Side-chain swaps in a minibinder against rice glutaredoxin-C13

The target was Glutaredoxin-C13 from Oryza sativa subsp. japonica.

Target sequence: MAEMVARLASERAVVVFTKSGCCMCTAVTTLLGELAVSAAVHELDREPLGKEMERELARRLYGSGGRGGPAVPAVFIGGSLVGSTSKVMAMHLKGELVPMLKNAGALWL

Starting binder sequence: METRKEKKEKRIIEIIKIFFKAVTENYYKKEENGEEDEDFIEEFFEQLDFIFDFVDEQLKENQ

Predicted structure:
């Protein structure tokens, strides 16, 4: 499972795993769209192994442990997991997100 | 022109607008589809709490 997630996460400069009806997924993809970033979006509820991917994403976001958090949105930039909603938004606020996007080739200028 | 503080304030306002747009659009979409229930309303307020908590956390860095 980890190899499948890693393969999908590396297919483009920015990859976002989402689920239908996820408002925070919409918030993240909206931010990326306002930055003129073309992200590959994978809806887990449309994937045959979506439940297994969700479990793997939660593990990567929060580690092994009882209490974690939501598995989506999960944002990968340059094939590396950046985080979920709070992490991505905080990075943008700090002025760190745009440089990361540029380094991955997802953004000109 | 703009200071570093003013640029950060613009970004946080932008983020707040994005969050509220996403939460309210999700709320109206479910209402239109007749998917409202007791859990839906609770979910909506939990999402608002998330936004307020995020903003509060970010403001601590600017004391």
């Amino acid at each position: 499972m980890a190899e499948m997630v890693a393969r999908l996460a590396s297919e483009r400069a920015v990859v976002v795993f989402t689920k239908s009806g996820c408002c925070m997924c919409t918030a993240v993809t909206t931010l990326l769209g306002e930055l003129a970033v073309s992200a590959a979006v994978h809806e887990l509820d449309r994937e045959p192994l979506g439940k297994e991917m969700e479990r793997e994403l939660a593990r990567r976001l929060y580690g092994s442990g009882g209490r974690g958090g939501p598995a989506v949105p999960a944002v990968f930039i340059g094939g590396s997991l950046v985080g979920s909603t709070s992490k991505v938004m905080a990075m943008h606020l700090k002025g760190e997100l745009v440089p990361m996007l540029k380094n991955a080739g997802a953004l000109w200028l | 022109m703009e200071t570093r503080k003013e640029k950060k304030e613009k970004r946080i306002i932008e983020i707040i607008k994005i969050f509220f747009k996403a939460v309210t659009e999700n709320y109206y979409k479910k209402e239109e589809n007749g998917e409202e229930d007791e859990d839906f309303i609770e979910e909506f307020f939990e999402q608002l709490d998330f936004i307020f908590d995020f903003v509060d956390e970010q403001l601590k860095e600017n004391q």

All structures and binding outcomes described here were computed rather than measured.

The first trial swapped the binder's Ile51 to Phe. Applied to the template (the best design so far, here the starting one), this was predicted to disfavor binding strongly. Ile51, on the second helix, had only grazed the target's Met24, and the variant could not be placed reliably on the target. The site may have lacked room for an aromatic ring.

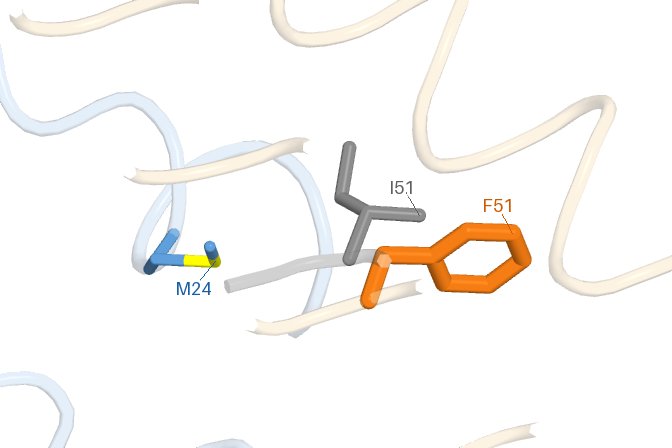
Ile51 to Phe beside the target's Met24, with the old side chain gray, the new one orange and target residues blue, as in all close-ups. Dashes in these pictures mark polar contacts in a single prediction; only those that persist from model to model count as bonds in the text.

With Phe50 to Asn, the binder was expected to bind far less strongly than the template. The ring, also on the second helix, had rested against the target's Met24 and Thr85. No dependable complex emerged with asparagine, which was probably too small and polar to cover that surface.

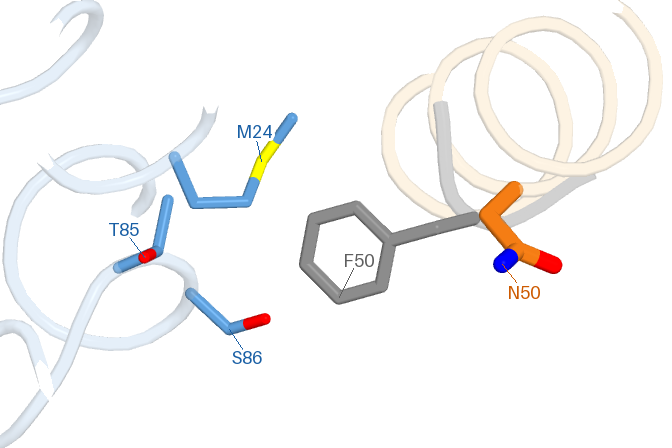
Phe50 to Asn with the target's Met24, Thr85 and Ser86.

The Ile15 to Met variant was compared with the template, and its predicted binding was judged worse. From the first helix, Ile15 had reached the target's Met89, His92 and Leu93. The variant's placement was uncertain, but the result suggested that a compact, branched side chain suited this patch better than a flexible one of similar greasiness.

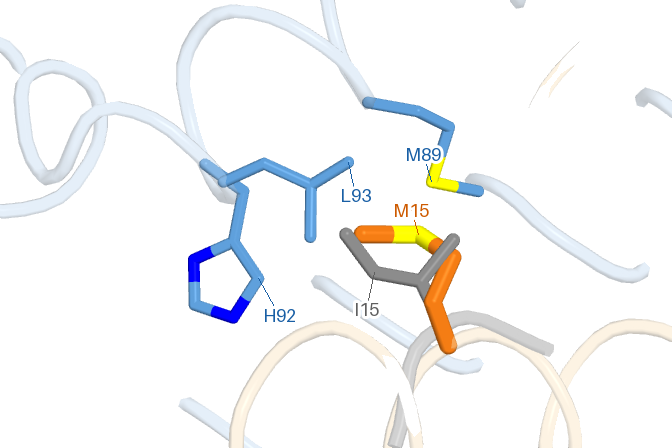
Ile15 to Met with the target's Met89, His92 and Leu93.

Predicted affinity for Phe54 to Gln was severely compromised. Phe54 had lain across Ser86, Met89 and Ala90 on a target helix, and the variant found no convincing arrangement. A polar amide was presumably a poor substitute for that broad nonpolar face.

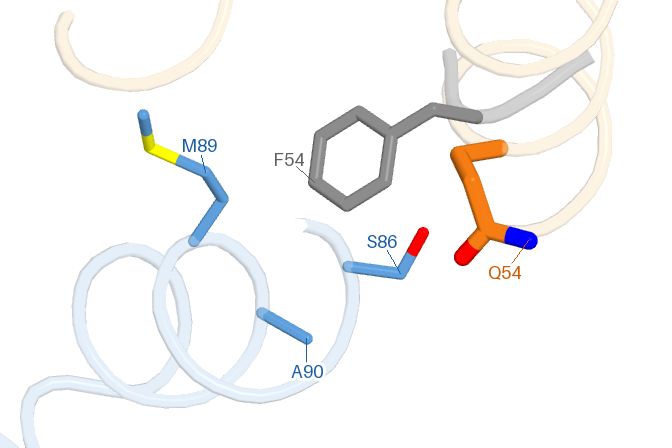
Phe54 to Gln, laid onto the earlier design's pose, with the target's Ser86, Met89 and Ala90.

Applied together, Lys8 to Met and Glu43 to Lys were predicted to disfavor binding heavily. Lys8, on the first helix, had leaned on the target's Leu93, whereas Glu43, on the second, had no lasting contact. The complex became uncertain, and the old contacts did not reveal which swap was responsible.

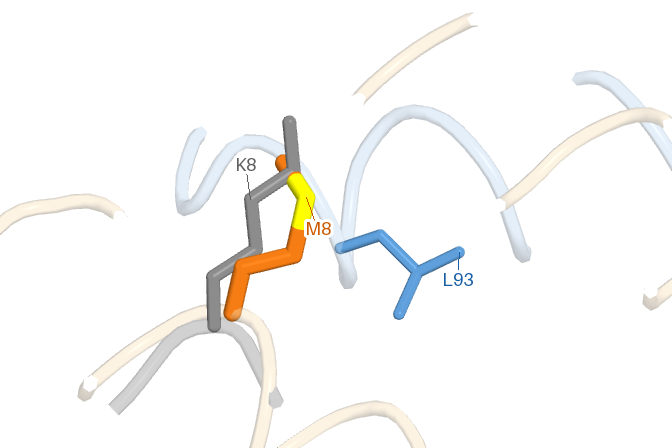
Lys8 to Met beside the target's Leu93.

A variant combining Arg11 to Trp, Gln47 to Ala and Gln58 to Ile was modelled as binding much less strongly than the template. Arg11, on the first helix, had lain against the target's His92 and Leu93 and hydrogen-bonded to their backbone. On the second helix, Gln47 had met the target's Cys23 and Met24, and Gln58 its Leu93. No trustworthy structure resulted. Tryptophan could hardly have reproduced arginine's hydrogen bonding, though any of the swaps might have contributed.

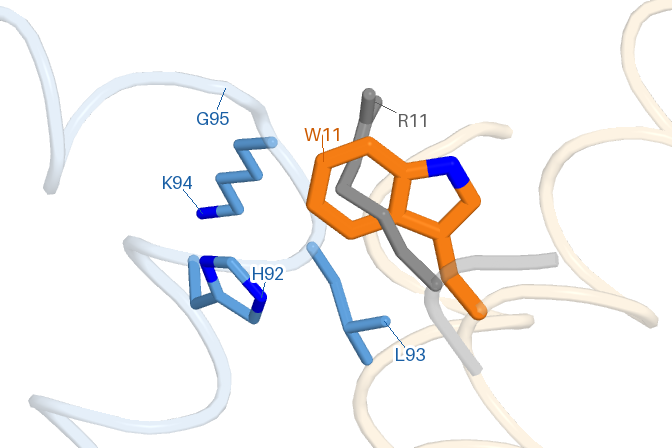
Arg11 to Trp with the target's His92, Leu93, Lys94 and Gly95.

The next trial joined Ile12 to Val, Gln47 to Arg and Ile51 to Tyr, and predicted binding was judged far worse. Ile12, on the first helix, had touched the target's Leu93, while the other two residues sat by its Met24. The binding mode was again unresolved. A second aromatic failure at position 51 fitted the idea of limited room, without isolating it.

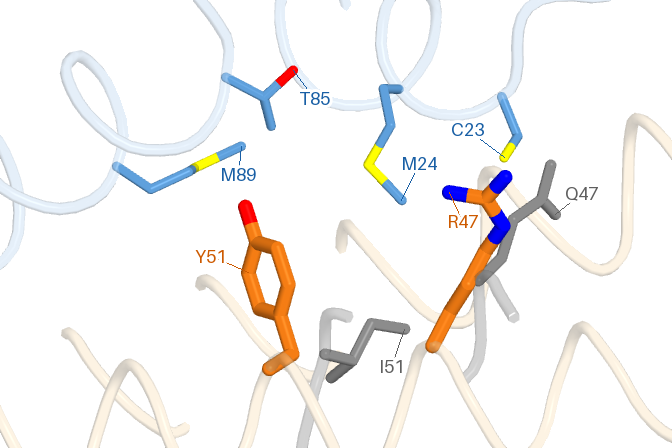
Gln47 to Arg and Ile51 to Tyr with the target's Cys23, Met24, Thr85 and Met89.

Computed affinity for Ile12 to Leu was improved. Leucine kept the contact with the target's Leu93, while the binder's Gln47 lost touch with the target's Met24, so the contacts did not explain the gain. Leucine's greater preference for helices, or a better fit of its differently branched side chain, may have helped. This variant became the template.

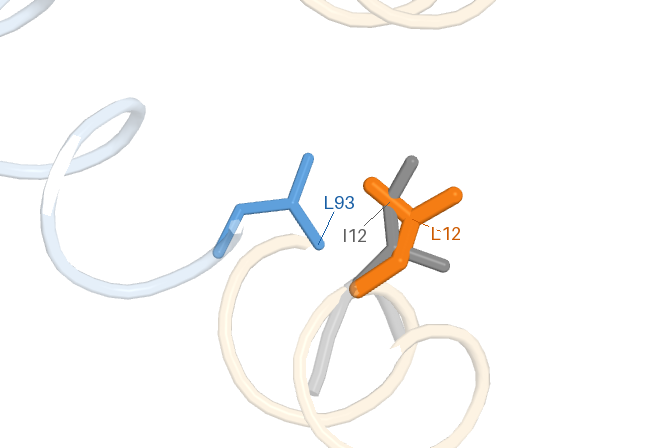
Ile12 to Leu beside the target's Leu93.

On the new template, Phe50 to Asn with Gln58 to Leu was predicted to disfavor binding sharply. Asn50 held neither of the ring's contacts with the target's Met24 and Thr85. Leu58 still met the target's Leu93, but the binder's Leu12 no longer did. Since Asn50 had already fared badly alone, it was the likelier cause.

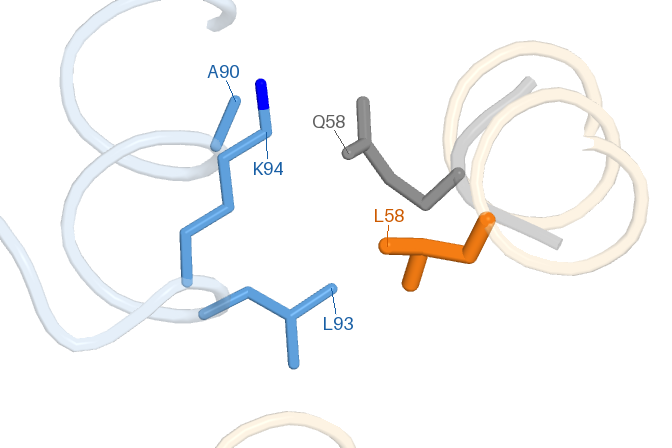
Gln58 to Leu with the target's Ala90, Leu93 and Lys94.

The variant carrying Lys8 to Met and Ile15 to Gly was expected to bind far more weakly than the template. Both original residues had contacted the target's Leu93, and the variant had no well-defined position. Glycine removed the side chain that also covered the target's Met89 and His92, and it tends to loosen helices, making it the more plausible culprit.

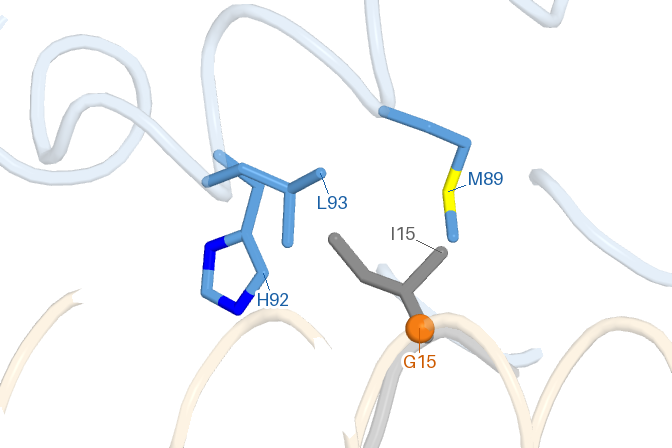
Ile15 to Gly with the target's Met89, His92 and Leu93.

Glu14 to Arg, Phe19 to Met and Ile51 to Val were tried together, and predicted binding was judged better. Glu14, on the first helix, had hydrogen-bonded to the target's His92 but sat near the like charge of its Glu34. Arg14 gave up that bond and formed a salt bridge with Glu34. Further along the helix, Met19 kept phenylalanine's contacts with the target's Met24 and Met89 but dropped those with Ala27 and Thr85. Val51 brushed the target's Met24, and the binder's Ala22 shifted its contact from the target's Thr26 to Cys23. Turning repulsion into attraction was an appealing explanation, although no swap was tested alone. All three entered the template.

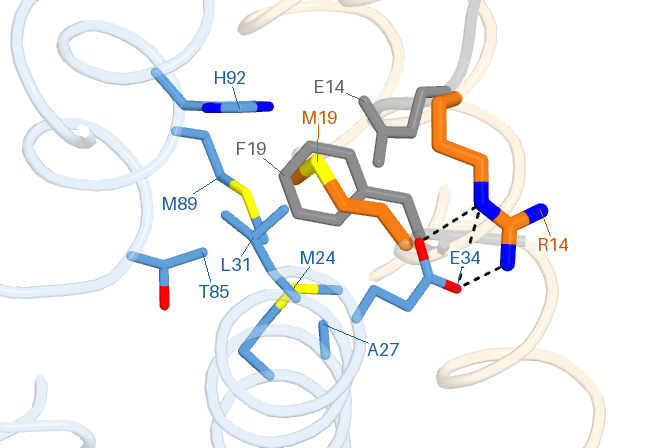
Phe19 to Met and Glu14 to Arg with the target's Met24, Ala27, Leu31, Glu34, Thr85, Met89 and His92.

Modelled affinity for Ala22 to Met was compromised. Ala22, on the first helix, had nestled against the target's Cys23 and Ala27. Methionine kept both and added Thr26, yet the extra contact brought no benefit. The helix probably approached the target too closely here to accommodate a long side chain comfortably.

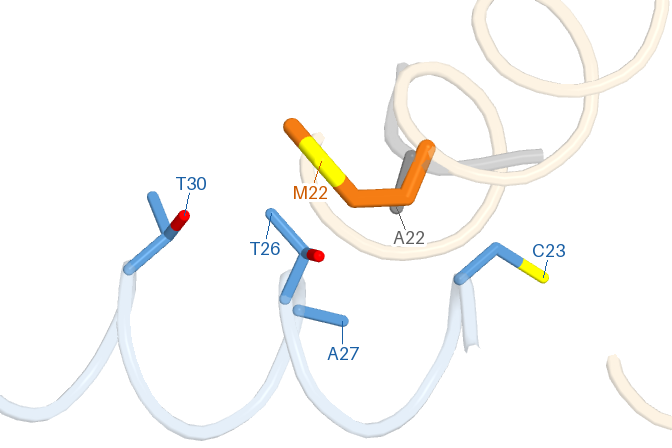
Ala22 to Met with the target's Cys23, Thr26, Ala27 and Thr30.

Applied to the template, Phe54 to Val was predicted to disfavor binding greatly. Valine kept the target's Ala90 but traded Ser86 and Met89 for Leu93 and Lys94, and the binder shifted. Its Phe40, Glu43 and Gln47 gained contacts with the target's Cys23, Pro70 and Thr85, respectively, while its Arg11, Gln47 and Phe50 lost packing against Leu93, Cys23 and Met24. Together with the glutamine result, this implied that the site needed the ring's size and shape as well as its nonpolar character.

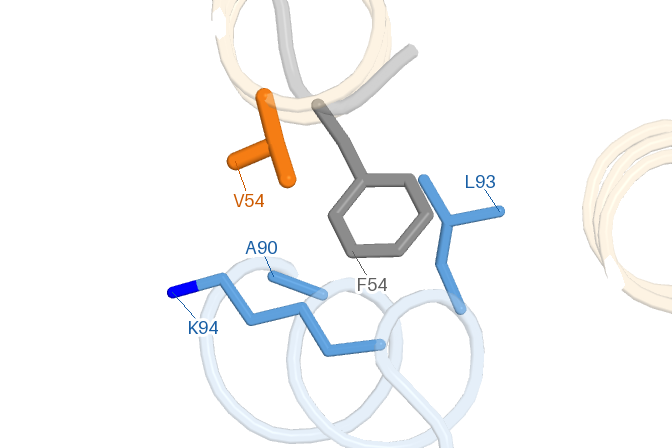
Phe54 to Val, with the old binder laid onto the new pose, beside the target's Ala90, Leu93 and Lys94.

With Arg11 to Met, Arg14 to Glu and Ile18 to Leu, the binder was computed to bind much less strongly than the template. Met11 still lay against the target's His92 and Leu93 but made no hydrogen bonds to their backbone. Glu14 lost the salt bridge and found no stable partner. On the same helix, Leu18 retained the target's Ala27, Thr30 and Leu31 but not Glu34. The lost polar interactions probably mattered, though their shares could not be separated.

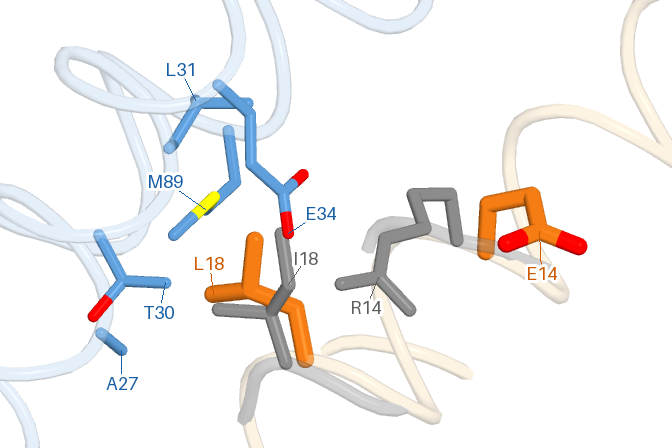
Ile18 to Leu and Arg14 to Glu with the target's Ala27, Thr30, Leu31, Glu34 and Met89.

The variant pairing Lys8 to Met with Gln47 to Asn was assessed next, and its predicted binding was judged better. Each residue kept its target partner, Leu93 for Met8 and Cys23 for Asn47, and the binder's Ala22 regained the target's Thr26. An uncharged methionine may have suited the leucine better than lysine did, but neither swap could be credited alone. The two earlier failures containing Met8 thus more likely reflected the accompanying swaps. Met8 and Asn47 were carried into the template.

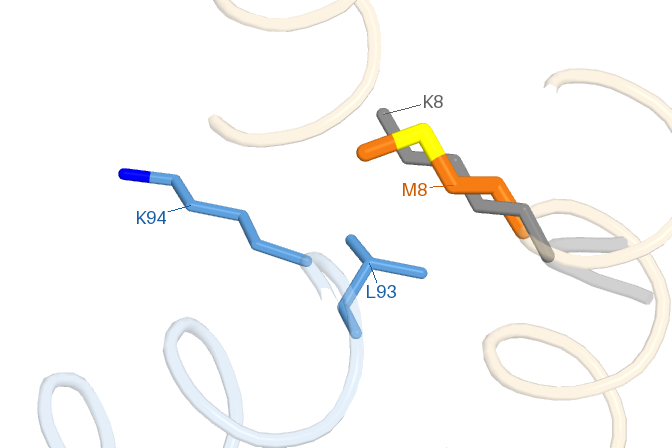
Lys8 to Met with the target's Leu93 and Lys94.

Expected affinity for Met1 to His, Lys10 to Ala and Ala22 to Met together was compromised. Position 1, at the binder's tip, and position 10, on its first helix, made no persistent target contact before or after. Met22 reached only the target residues that alanine already touched, Cys23, Thr26 and Ala27, while the binder's Ile18 lost the target's Glu34. This agreed with crowding at position 22.

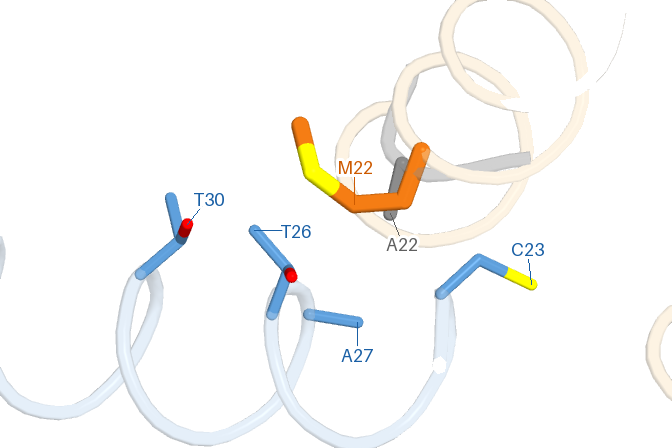
Ala22 to Met with the target's Cys23, Thr26, Ala27 and Thr30.

Combining Phe20 to Met with Ala22 to Met was predicted to disfavor binding severely. Phe20, on the first helix, had not engaged the target, and the variant could not be positioned with any certainty. The drop was larger than for Met22 alone on an earlier template, so Phe20 may have supported the binder's own fold.

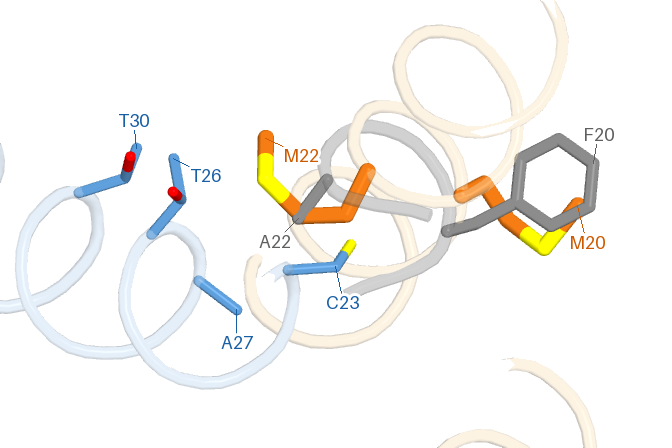
Ala22 to Met and Phe20 to Met, with the target's Cys23, Thr26, Ala27 and Thr30.

A variant with Met8 to Ala, Leu12 to Ile and Ile18 to Val was modelled as binding far less strongly than the template. Ala8 scarcely reached the target's Leu93, although Ile12 still met it. Val18 kept the target's Ala27 and Thr30 but lost Leu31 and Glu34. The binder's Met19 and Gln58 also parted from the target's Met24 and Ala90, respectively. Shortening two side chains while undoing the favorable Leu12 swap probably loosened the fit in several places.

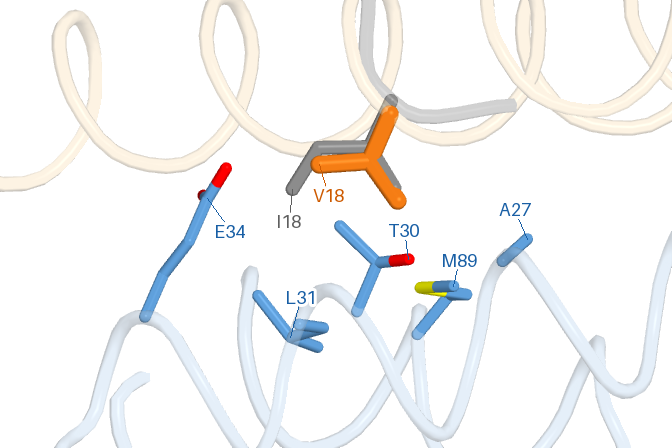
Ile18 to Val with the target's Ala27, Thr30, Leu31, Glu34 and Met89.

The best design overall therefore carried Lys8 to Met, Ile12 to Leu, Glu14 to Arg, Phe19 to Met, Gln47 to Asn and Ile51 to Val. Its predicted binding was far better than that of the starting design, and its interface was modelled with confidence.

Final binder sequence: METRKEKMEKRLIRIIKIMFKAVTENYYKKEENGEEDEDFIEEFFENLDFVFDFVDEQLKENQ

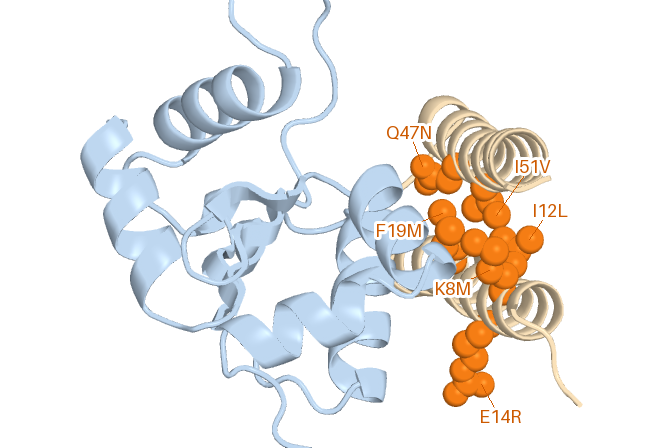
The whole final complex, with the target pale blue, the binder pale orange and the side chains that differ from the start as orange spheres.

The predictions favored a largely nonpolar interface on two binder helices. Single swaps gave the clearest support to Phe50 over the target's Met24 and Thr85, Phe54 over its Ser86, Met89 and Ala90, Ile15 against its Met89, His92 and Leu93, Leu12 beside its Leu93, and a small Ala22 by its Cys23 and Ala27. Combined swaps gave less direct support to two arginines, Arg11 bonding to the backbone of the target's His92 and Leu93 and Arg14 pairing with its Glu34. The same held for the binder's nonpolar Met8, Ile18, Met19 and Val51 and its short, polar Asn47.

The predictions argued against smaller or polar replacements for the two interface phenylalanines, an aromatic ring at binder position 51, methionine at 15 or 22, and probably a negative charge facing the target's Glu34. They favored side chains sized to each patch of the target over those that simply reached more of it.